User: What are the two starting sequences?

Reply: The target is a putative iron-sulfur cluster insertion protein, ErpA, from Archaea; the chain shown may be one domain of it.
Target sequence: MIEITDAAASELKQILESEKKSDHGLRIFAAGMGCSGVQYGLTLEKSPKSDDTVLESNGIKIFFNKDLQEDIDEFKIDYIDNDHGKGFIIDNPNARCGSGCGSCG
Starting binder, a nanobody: QVQLQESGGGLVQAGGSLRLSCAASGSTYRINAMGWYRQAPGKQRELVAVIRGGRATYADSVKGRFTISRDNAKNTVYLQMDSLRPEDTAVYYCNAAVGRRVPLHYWGQGTQVTVSS

The predicted pose of the binder on its target:
Amino acid sequence: MIEITDAAASELKQILESEKKSDHGLRIFAAGMGCSGVQYGLTLEKSPKSDDTVLESNGIKIFFNKDLQEDIDEFKIDYIDNDHGKGFIIDNPNARCGSGCGSCG
Amino acid sequence: QVQLQESGGGLVQAGGSLRLSCAASGSTYRINAMGWYRQAPGKQRELVAVIRGGRATYADSVKGRFTISRDNAKNTVYLQMDSLRPEDTAVYYCNAAVGRRVPLHYWGQGTQVTVSS
């Protein structure tokens, strides 16, 4: 099950408030392909599509296409703020499988 | 906050050309990449082209026919679409990626491109 850390949830809530989108949720989508596989992106959306999975984590509604379920089921969305910069990250605790998502299960 | 306004879509004959434009406003200094996605009926939205730091990347299906460019002074991205084919018919969405690593994406409302045979 996908999780959102306290740090990421706090940052998302601040963004939602500042953009006056308090009724919106977070969509996770496949933004493209990179050297390491699928590159994911985040976007704020008011409502899910008919073929989405809808979840809630740490006070944030989460939408993603059901075809992505196995790919992102164990993702952890975090927010880092350190000397190297600020930003959202996705942590996959099953990354030690090494061969790609879905088969290491 | 980033707002995107697209223009330039329409109906064109196969083999023709269109140029799409997308102007960004708001906190544009936060934008790390701009690009175009498209969605045809019955298909998922797919990346067409993205430009980051002057480097352009294209989907294989449009290489050699489409050219993305950015005017940093106007915060505007363009997609020059040549040798259009009926399979290029889709709604084209401007996209701006804000932040590093896993970006937060902002979208335009989309502009219809229809290529008739």
Residues are numbered sequentially along each chain, not by an antibody scheme. Nothing here is measured: the structures and the effects of edits alike are computed, the effects from interface scores rather than experiment.

User: Where does the starting binder sit?

Reply: Mostly on target strands, through its CDR3 loop. Binder Val102 packs on target Leu42, Phe88, Ile89 and Ile90, and its backbone pairs with that of Phe88. Binder Pro103 and His105 pair with the backbone of target Leu42. Binder Leu104 packs on target Ile15, Leu42, Thr43 and Leu44, while binder Tyr106 packs on and hydrogen-bonds to target Glu19, on a helix. From the framework, binder Trp107 packs on target Phe29 and hydrogen-bonds to Thr43, and binder Tyr37 bonds to the backbone of Ala31. This design is the first baseline.

User: Take Leu104 to Val with His105 to Ser. How does the pair change predicted binding?

Reply: It is predicted to erode binding badly. Leu104 sits on that greasy patch, and His105 packs on target Phe29 and Gly41 besides its backbone bonds to Leu42 and Thr43. With both edits, the model no longer places the binder with confidence, so there are no new contacts to compare. Both replacements are smaller, which probably leaves the surface less well covered. The baseline stays.

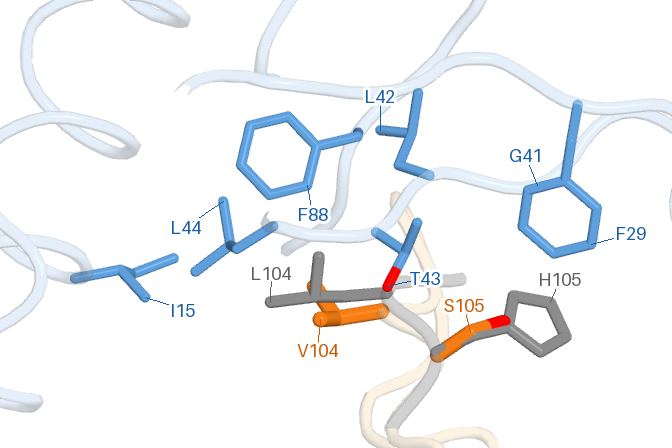
Leu104 to Val and His105 to Ser, laid onto the earlier pose near target Ile15, Phe29, Leu42 and Leu44, with old side chains gray, new ones orange and target residues blue. The close-ups each come from a single predicted structure, whose polar contacts are dashed; the text goes by what most predictions agree on, which may be fewer bonds.

User: Next, Leu104 to Tyr and Tyr106 to Asn. Is this a worse binder than the baseline?

Reply: Yes, it is predicted to bind far worse. Position 104 swaps a greasy side chain for a larger, partly polar one, and position 106 loses the aromatic ring that packs on target Glu19. Again no trustworthy pose emerges. Either change could be to blame, and the design doesn't separate them. The baseline is unchanged.

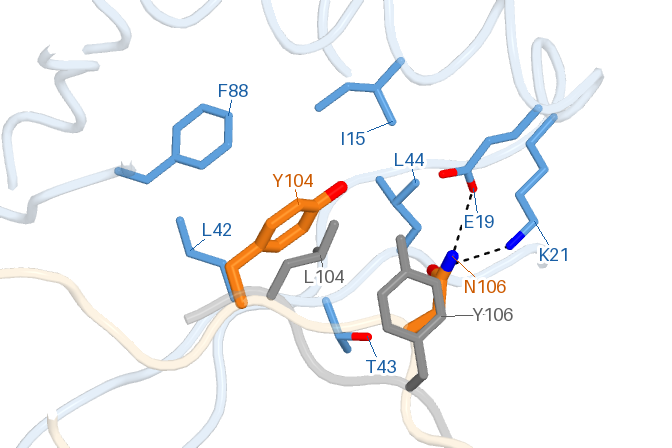
Leu104 to Tyr and Tyr106 to Asn, near target Ile15, Glu19, Leu42 and Leu44.

User: Are Pro103 to Val and Tyr106 to Glu together a favourable change?

Reply: No, they are predicted to be strongly unfavourable. Pro103 contributes backbone pairing with target Leu42, and Tyr106 its contacts with Glu19. The edited loop has no dependable placement. A likely factor is charge: Glu106 would put a negative side chain where the target already has one. What Val103 adds to the loss is unclear. The baseline stands.

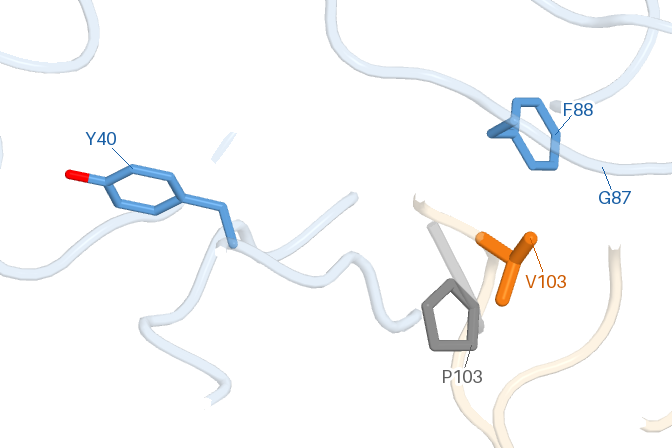
Pro103 to Val, near target Tyr40, Gly87 and Phe88.

User: Describe how the design with Arg100 to Leu and Val102 to Tyr should bind, compared with the baseline.

Reply: It is expected to bind more weakly, though without the collapse of the earlier designs. Arg100 only grazes target His84 and Phe88; Leu100 packs on Lys86 instead. Tyr102 keeps its backbone pairing with Phe88 and its packing on Ile89 and Ile90, but loses Leu42 and Phe88 as packing partners. Nearby, binder His105 gains packing on Leu42, while binder Arg101 loses its packing on Ile89. Tyrosine's polar hydroxyl may suit this greasy patch less than valine does. Neither edit is kept.

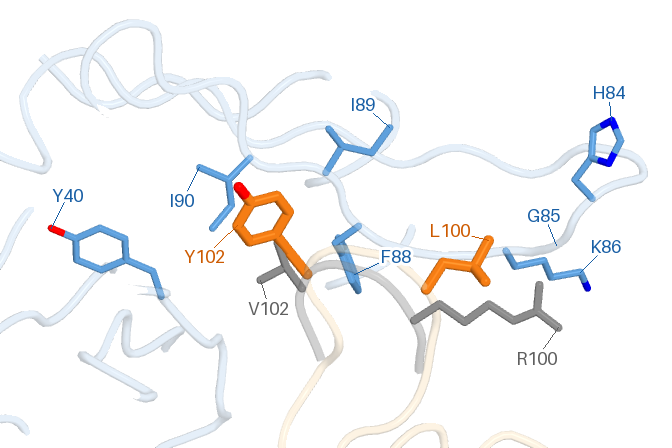
Arg100 to Leu and Val102 to Tyr, near target His84, Lys86, Phe88, Ile89 and Ile90.

User: Would Ala33 to Ser with Val102 to Phe give me a better binder than I have now?

Reply: No, a worse one is predicted. Phe102 gains packing on target Tyr40 and Gly41 and keeps Leu42, Phe88 and Ile90. It gives up Ile89 and the backbone pairing with Phe88, and losing that pairing may cost more than the extra greasy contact returns. Residue 33, in CDR1, has no steady target contact before or after, though its share can't be ruled out. The baseline remains.

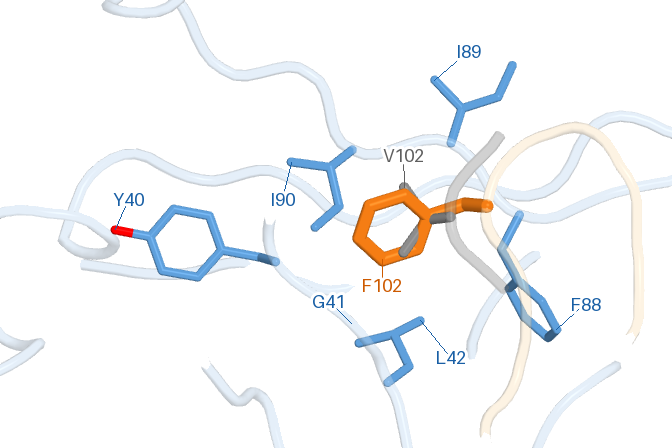
Val102 to Phe, near target Tyr40, Leu42, Phe88, Ile89 and Ile90.

User: What do Arg101 to Ile and Tyr106 to His do to predicted binding?

Reply: They erode it severely, by prediction. Arg101 packs on target Ile89 and Tyr106 holds Glu19; after the edits, the model can't settle on where the binder lies. Histidine is aromatic too, but smaller than tyrosine and without its hydroxyl, so it may not replace the contacts with Glu19. The part played by Ile101 is unknown. The baseline carries on.

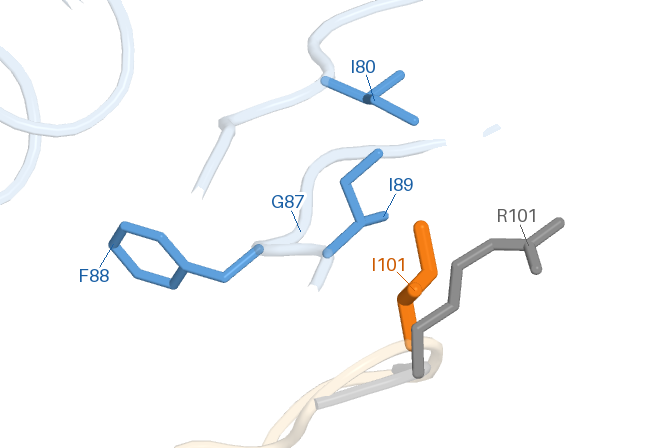
Arg101 to Ile, near target Ile80, Phe88 and Ile89.

User: And Arg101 to Leu with Pro103 to Ile: worse than the baseline?

Reply: Yes, much worse according to the prediction. The baseline has Arg101 against target Ile89 and Pro103 in backbone pairing with Leu42, and neither contact can be relied on afterwards. Both new side chains are greasy, and the loop loses a positive charge. The contacts don't show which change matters, so the reason stays open. Neither is adopted.

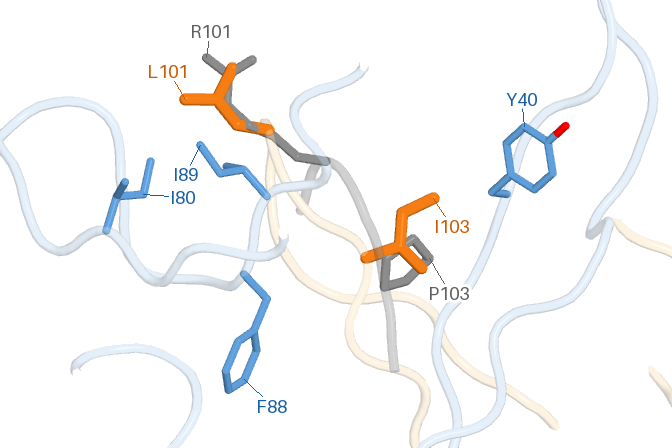
Arg101 to Leu and Pro103 to Ile, near target Tyr40, Ile80, Phe88 and Ile89.

User: Is it favourable to change Pro103 to Thr and His105 to Phe?

Reply: No, the pair is predicted to be highly unfavourable. His105 packs on target Phe29 and Gly41 while its backbone bonds to Leu42 and Thr43, next to the Pro103 pairing. Phenylalanine is bulkier and lacks histidine's polar nitrogens, so it may fit poorly there. Without a credible pose that is only a guess, and Thr103 may share the blame. The baseline holds.

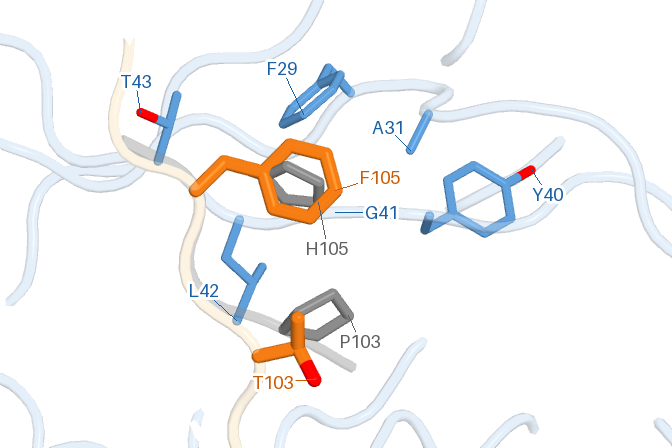
Pro103 to Thr and His105 to Phe, laid onto the earlier pose near target Phe29, Gly41, Leu42 and Thr43.

User: How should the design with Val102 to Leu and Pro103 to Lys bind, compared with the baseline?

Reply: More tightly, by prediction. Leu102 keeps all of valine's contacts, including the backbone pairing with target Phe88, and adds packing on Tyr40, Gly41 and Ile77. Lys103 keeps the backbone pairing with Leu42. The one listed cost is the backbone bond from binder His105 to Thr43. Leucine's larger greasy side chain probably suits this patch, but the edits came together, so lysine may deserve some credit. Both are carried forward: the baseline now has Leu102 and Lys103.

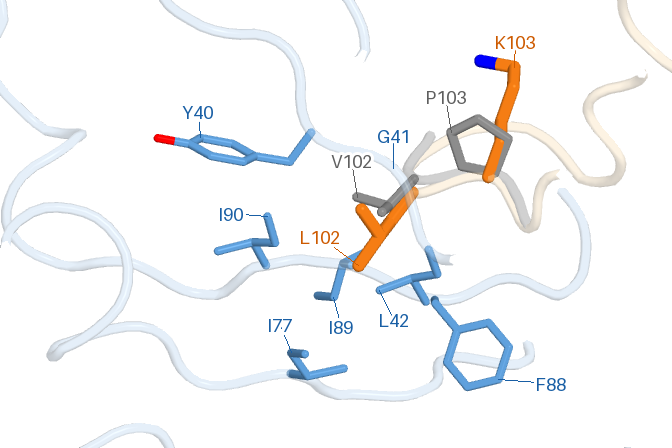
Val102 to Leu and Pro103 to Lys, near target Tyr40, Leu42, Ile77, Phe88 and Ile90.

User: On that baseline, would Arg101 to Leu plus His105 to Ala give me a better binder?

Reply: No, a far worse one is expected. His105 still packs on target Phe29 and Gly41 and pairs with the backbone of Leu42, and Arg101 still lies on Ile89. With the edits, the predicted complex loses its definition. Alanine is probably too small to cover what histidine covers, though Leu101 could be equally responsible. The baseline is kept.

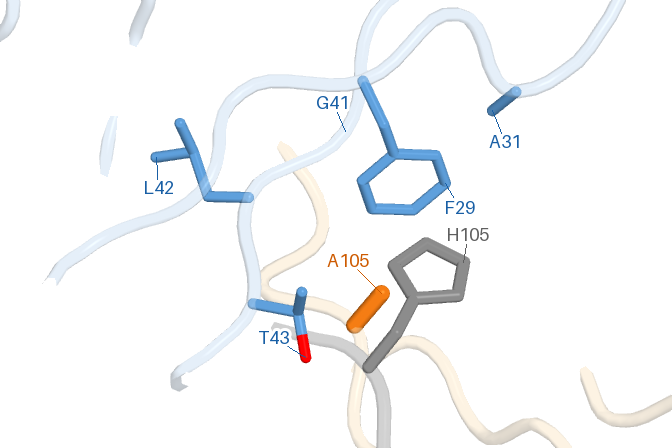
His105 to Ala, near target Phe29, Gly41, Leu42 and Thr43.

User: How do Leu104 to Val and Tyr106 to Gly change predicted binding?

Reply: They erode it drastically, by prediction. Leu104 now packs on target Ile15, Leu42 and Leu44, and Tyr106 on Glu19. Glycine has no side chain with which to hold Glu19, and valine is smaller than leucine; together these probably weaken this end of the loop. The binder's placement is no longer reliable, and the two effects can't be split. The baseline survives.

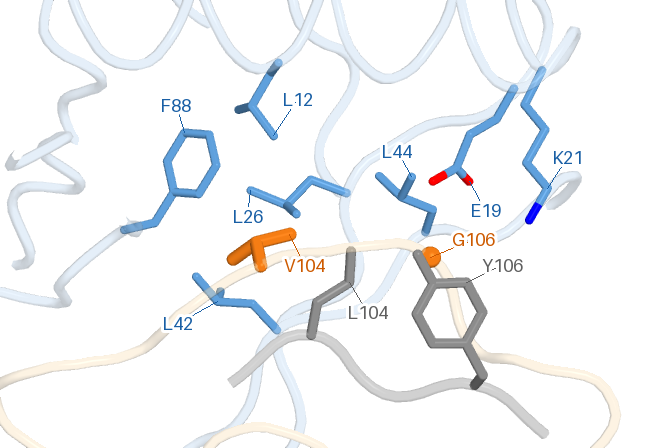
Leu104 to Val and Tyr106 to Gly, near target Glu19, Leu42, Leu44 and Phe88.

User: Is the design with Arg100 to Ala and His105 to Asn worse than the baseline?

Reply: Yes, far worse by prediction, and here there are contacts to inspect. In this baseline the Arg100 side chain hydrogen-bonds to the backbone of target His84; alanine can't, and touches nothing steadily. Asn105 keeps packing on Phe29 and the backbone pairing with Leu42, and adds a side-chain bond to Leu42's backbone, but leaves Gly41. Elsewhere binder Tyr37 loses its bond to Ala31 and binder Trp107 its packing on Phe29, while the backbone of binder Gln1 gains a bond to Glu19. The lost polar contact at 100 may contribute. Neither edit is kept.

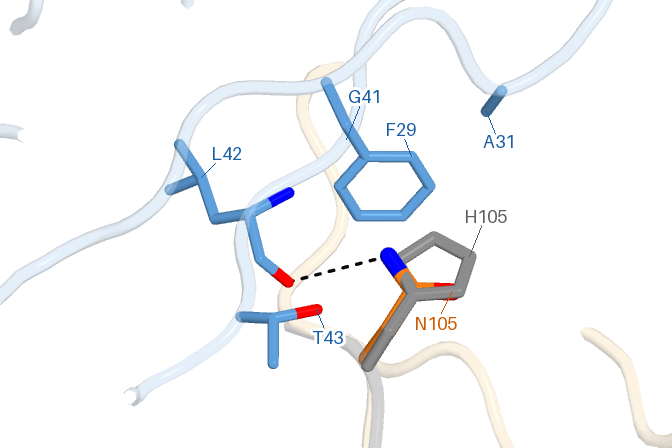
His105 to Asn, near target Phe29, Ala31, Gly41 and Leu42.

User: Are Leu102 to Phe and Leu104 to Ile a favourable pair?

Reply: No, they are predicted to be very unfavourable. Both leucines lie on greasy target residues, Leu102 from Tyr40 to Ile90 and Leu104 on Ile15, Leu42 and Leu44. The new side chains are greasy as well, so a simple loss of greasiness doesn't explain the result; shape may matter. No firm pose remains to test that. The baseline stays put.

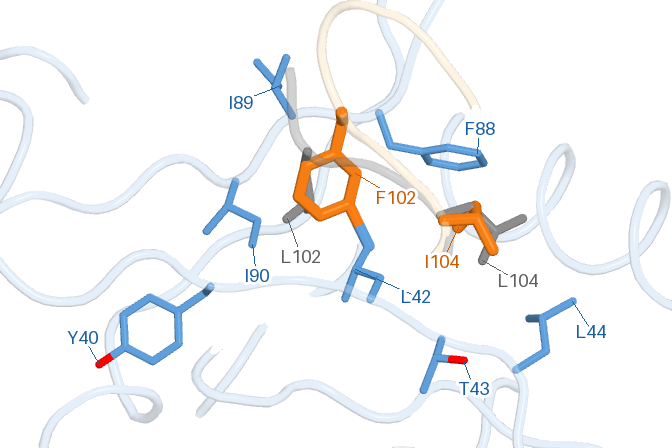
Leu102 to Phe and Leu104 to Ile, near target Tyr40, Leu42, Leu44, Phe88 and Ile90.

User: Describe how Lys103 to Thr with Leu104 to Ile should bind, compared with the baseline.

Reply: Much more weakly, by prediction. Lys103 pairs with the backbone of target Leu42, beside the packing of Leu104. Threonine is shorter and uncharged, while isoleucine matches leucine in size but not in shape. The model gives no secure position for the edited loop, so the contacts can't say which change hurts. The baseline is retained.

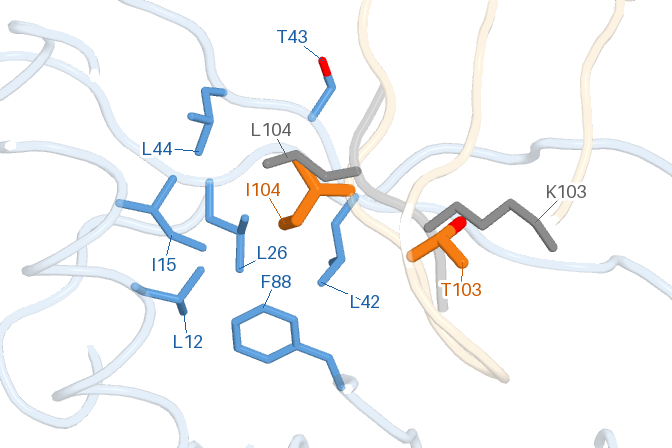
Lys103 to Thr and Leu104 to Ile, near target Ile15, Leu42, Thr43 and Leu44.

User: Would Ala33 to Ser and Leu102 to Val give me a better binder?

Reply: No, a worse one is predicted. Val102 keeps its backbone pairing with target Phe88 and its packing on Leu42, Phe88, Ile89 and Ile90, but drops Tyr40, Gly41 and Ile77. The shorter side chain probably covers less of the greasy patch. Residue 33 again makes no steady contact in either form, so any effect from Ser33 is invisible here. Leu102 stays in the baseline.

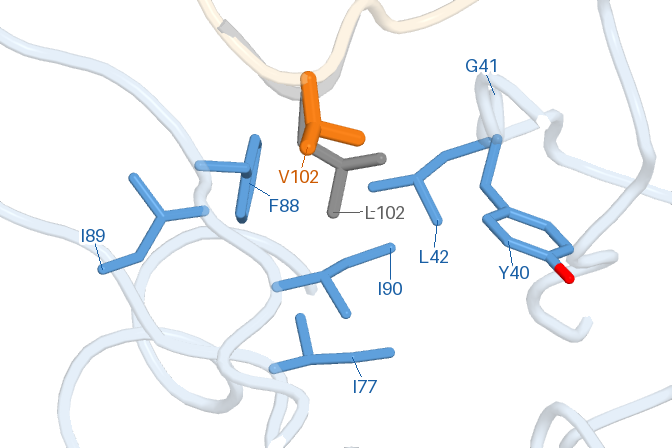
Leu102 to Val, near target Tyr40, Gly41, Leu42, Ile77 and Phe88.

User: What do Leu102 to Phe and Tyr106 to Leu do to predicted binding?

Reply: They erode it heavily, by prediction. Leu102 gives up its place across target Leu42 and Phe88, and Tyr106 its place on Glu19, with no believable arrangement in return. Leucine's side chain can't form a hydrogen bond with Glu19, which is a plausible part of the loss. Phe102 may add to it. The baseline doesn't change.

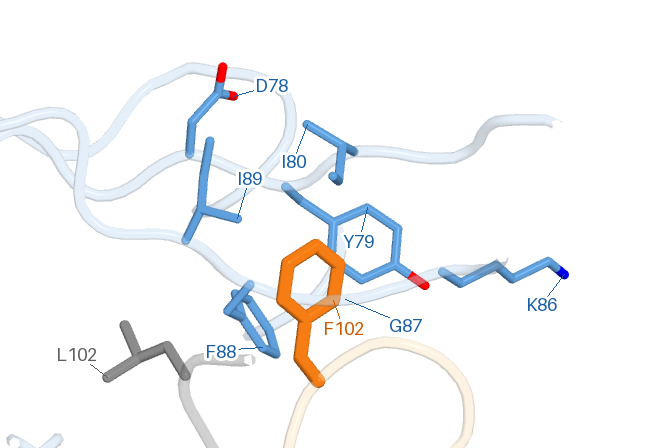
Leu102 to Phe, laid onto the earlier pose near target Ile80, Lys86, Phe88 and Ile89.

User: Is the design with Arg101 to Lys and Leu102 to Phe worse than the baseline?

Reply: Yes, far worse by prediction. Lys101 keeps the positive charge but only brushes target Phe88 and Ile89, and Phe102 has no steady contact where Leu102 had many. Binder Leu104 also loses Ile15 and Leu44, though His105 regains its backbone bond to Thr43. The lost greasy contact probably outweighs that one bond. Arg101 and Leu102 remain.

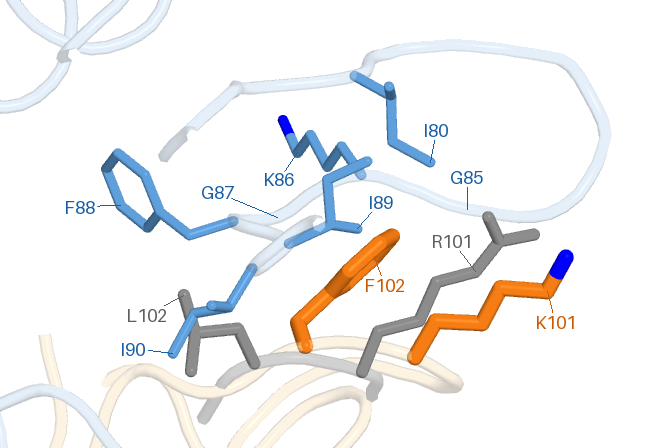
Arg101 to Lys and Leu102 to Phe, near target Lys86, Phe88, Ile89 and Ile90.

User: Are Arg100 to His and Leu102 to Gly together favourable?

Reply: Yes, they are predicted to be favourable. Gly102 gives up every steady contact of Leu102, and binder Leu104 loses target Ile15 and Leu44, but the whole pose shifts. The His100 side chain still bonds to the backbone of His84, and the residue now also packs on His84 and Gly85 and pairs with the backbone of Lys86. Binder Tyr29, in CDR1, gains a hydrogen bond to Glu11 and packing on Lys86, and the Lys103 side chain bonds to the backbone of Tyr40. These new contacts probably repay the lost greasy ones; how the two edits share the credit is unknown. Both become part of the baseline.

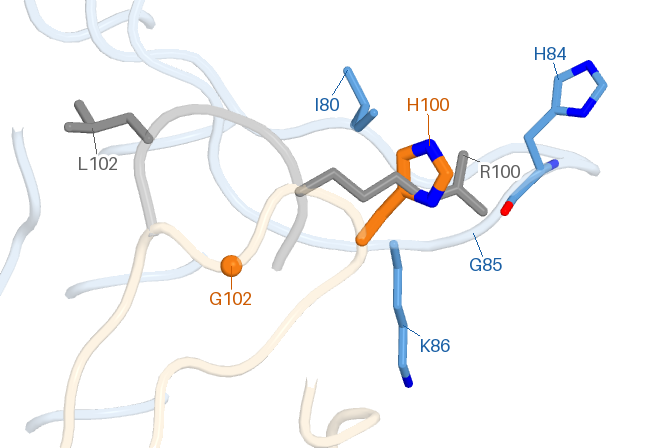
Arg100 to His and Leu102 to Gly, with the old binder laid onto the new pose near target His84, Gly85 and Lys86.

User: Which design is best overall, then?

Reply: That one. Relative to the start it carries Arg100 to His, Val102 to Gly and Pro103 to Lys. It is predicted to be far better than the starting binder, with a confidently modelled interface.
Best design: QVQLQESGGGLVQAGGSLRLSCAASGSTYRINAMGWYRQAPGKQRELVAVIRGGRATYADSVKGRFTISRDNAKNTVYLQMDSLRPEDTAVYYCNAAVGHRGKLHYWGQGTQVTVSS

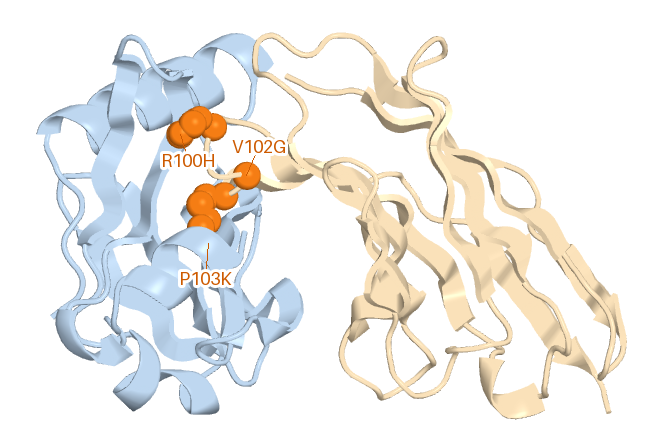
The whole complex, with the target pale blue, the binder pale orange and the side chains that differ from the start shown as orange spheres.

User: What does this target want from a binder?

Reply: The predictions favor a CDR3 that pairs with the target's strand backbones and places a particular side chain at each step. Position 106 favors tyrosine, aromatic and able to hydrogen-bond, against Glu19; Asn, Glu, His, Gly and Leu all appear in far worse designs, and an acid there also risks repulsion. Position 104 favors leucine on the greasy surface around Leu42; Val, Ile and Tyr all fare badly. Position 105 favors histidine beside Phe29 and Gly41, over Ser, Phe, Ala and Asn. Position 101 favors arginine against Ile89, over Ile, Leu and even Lys. Since those edits always came in pairs, each preference is likely rather than proven.

Position 103 should keep its backbone pairing with Leu42. Lysine is in both improved designs and finally reaches Tyr40 as well, while Val, Ile and Thr appear only in failures. Position 100 favors a polar side chain that can reach the backbone of His84; Leu and Ala sit in losing pairs.

Position 102 depends on its surroundings. With Arg100, a mid-sized greasy leucine looks better than valine; with His100 and the shifted pose, glycine works. Avoid Phe or Tyr there, since every design carrying one is predicted to be worse. Framework residues Gln1, Tyr37 and Trp107 also touch the target, but no edit tests them, so keeping them is simply the cautious choice.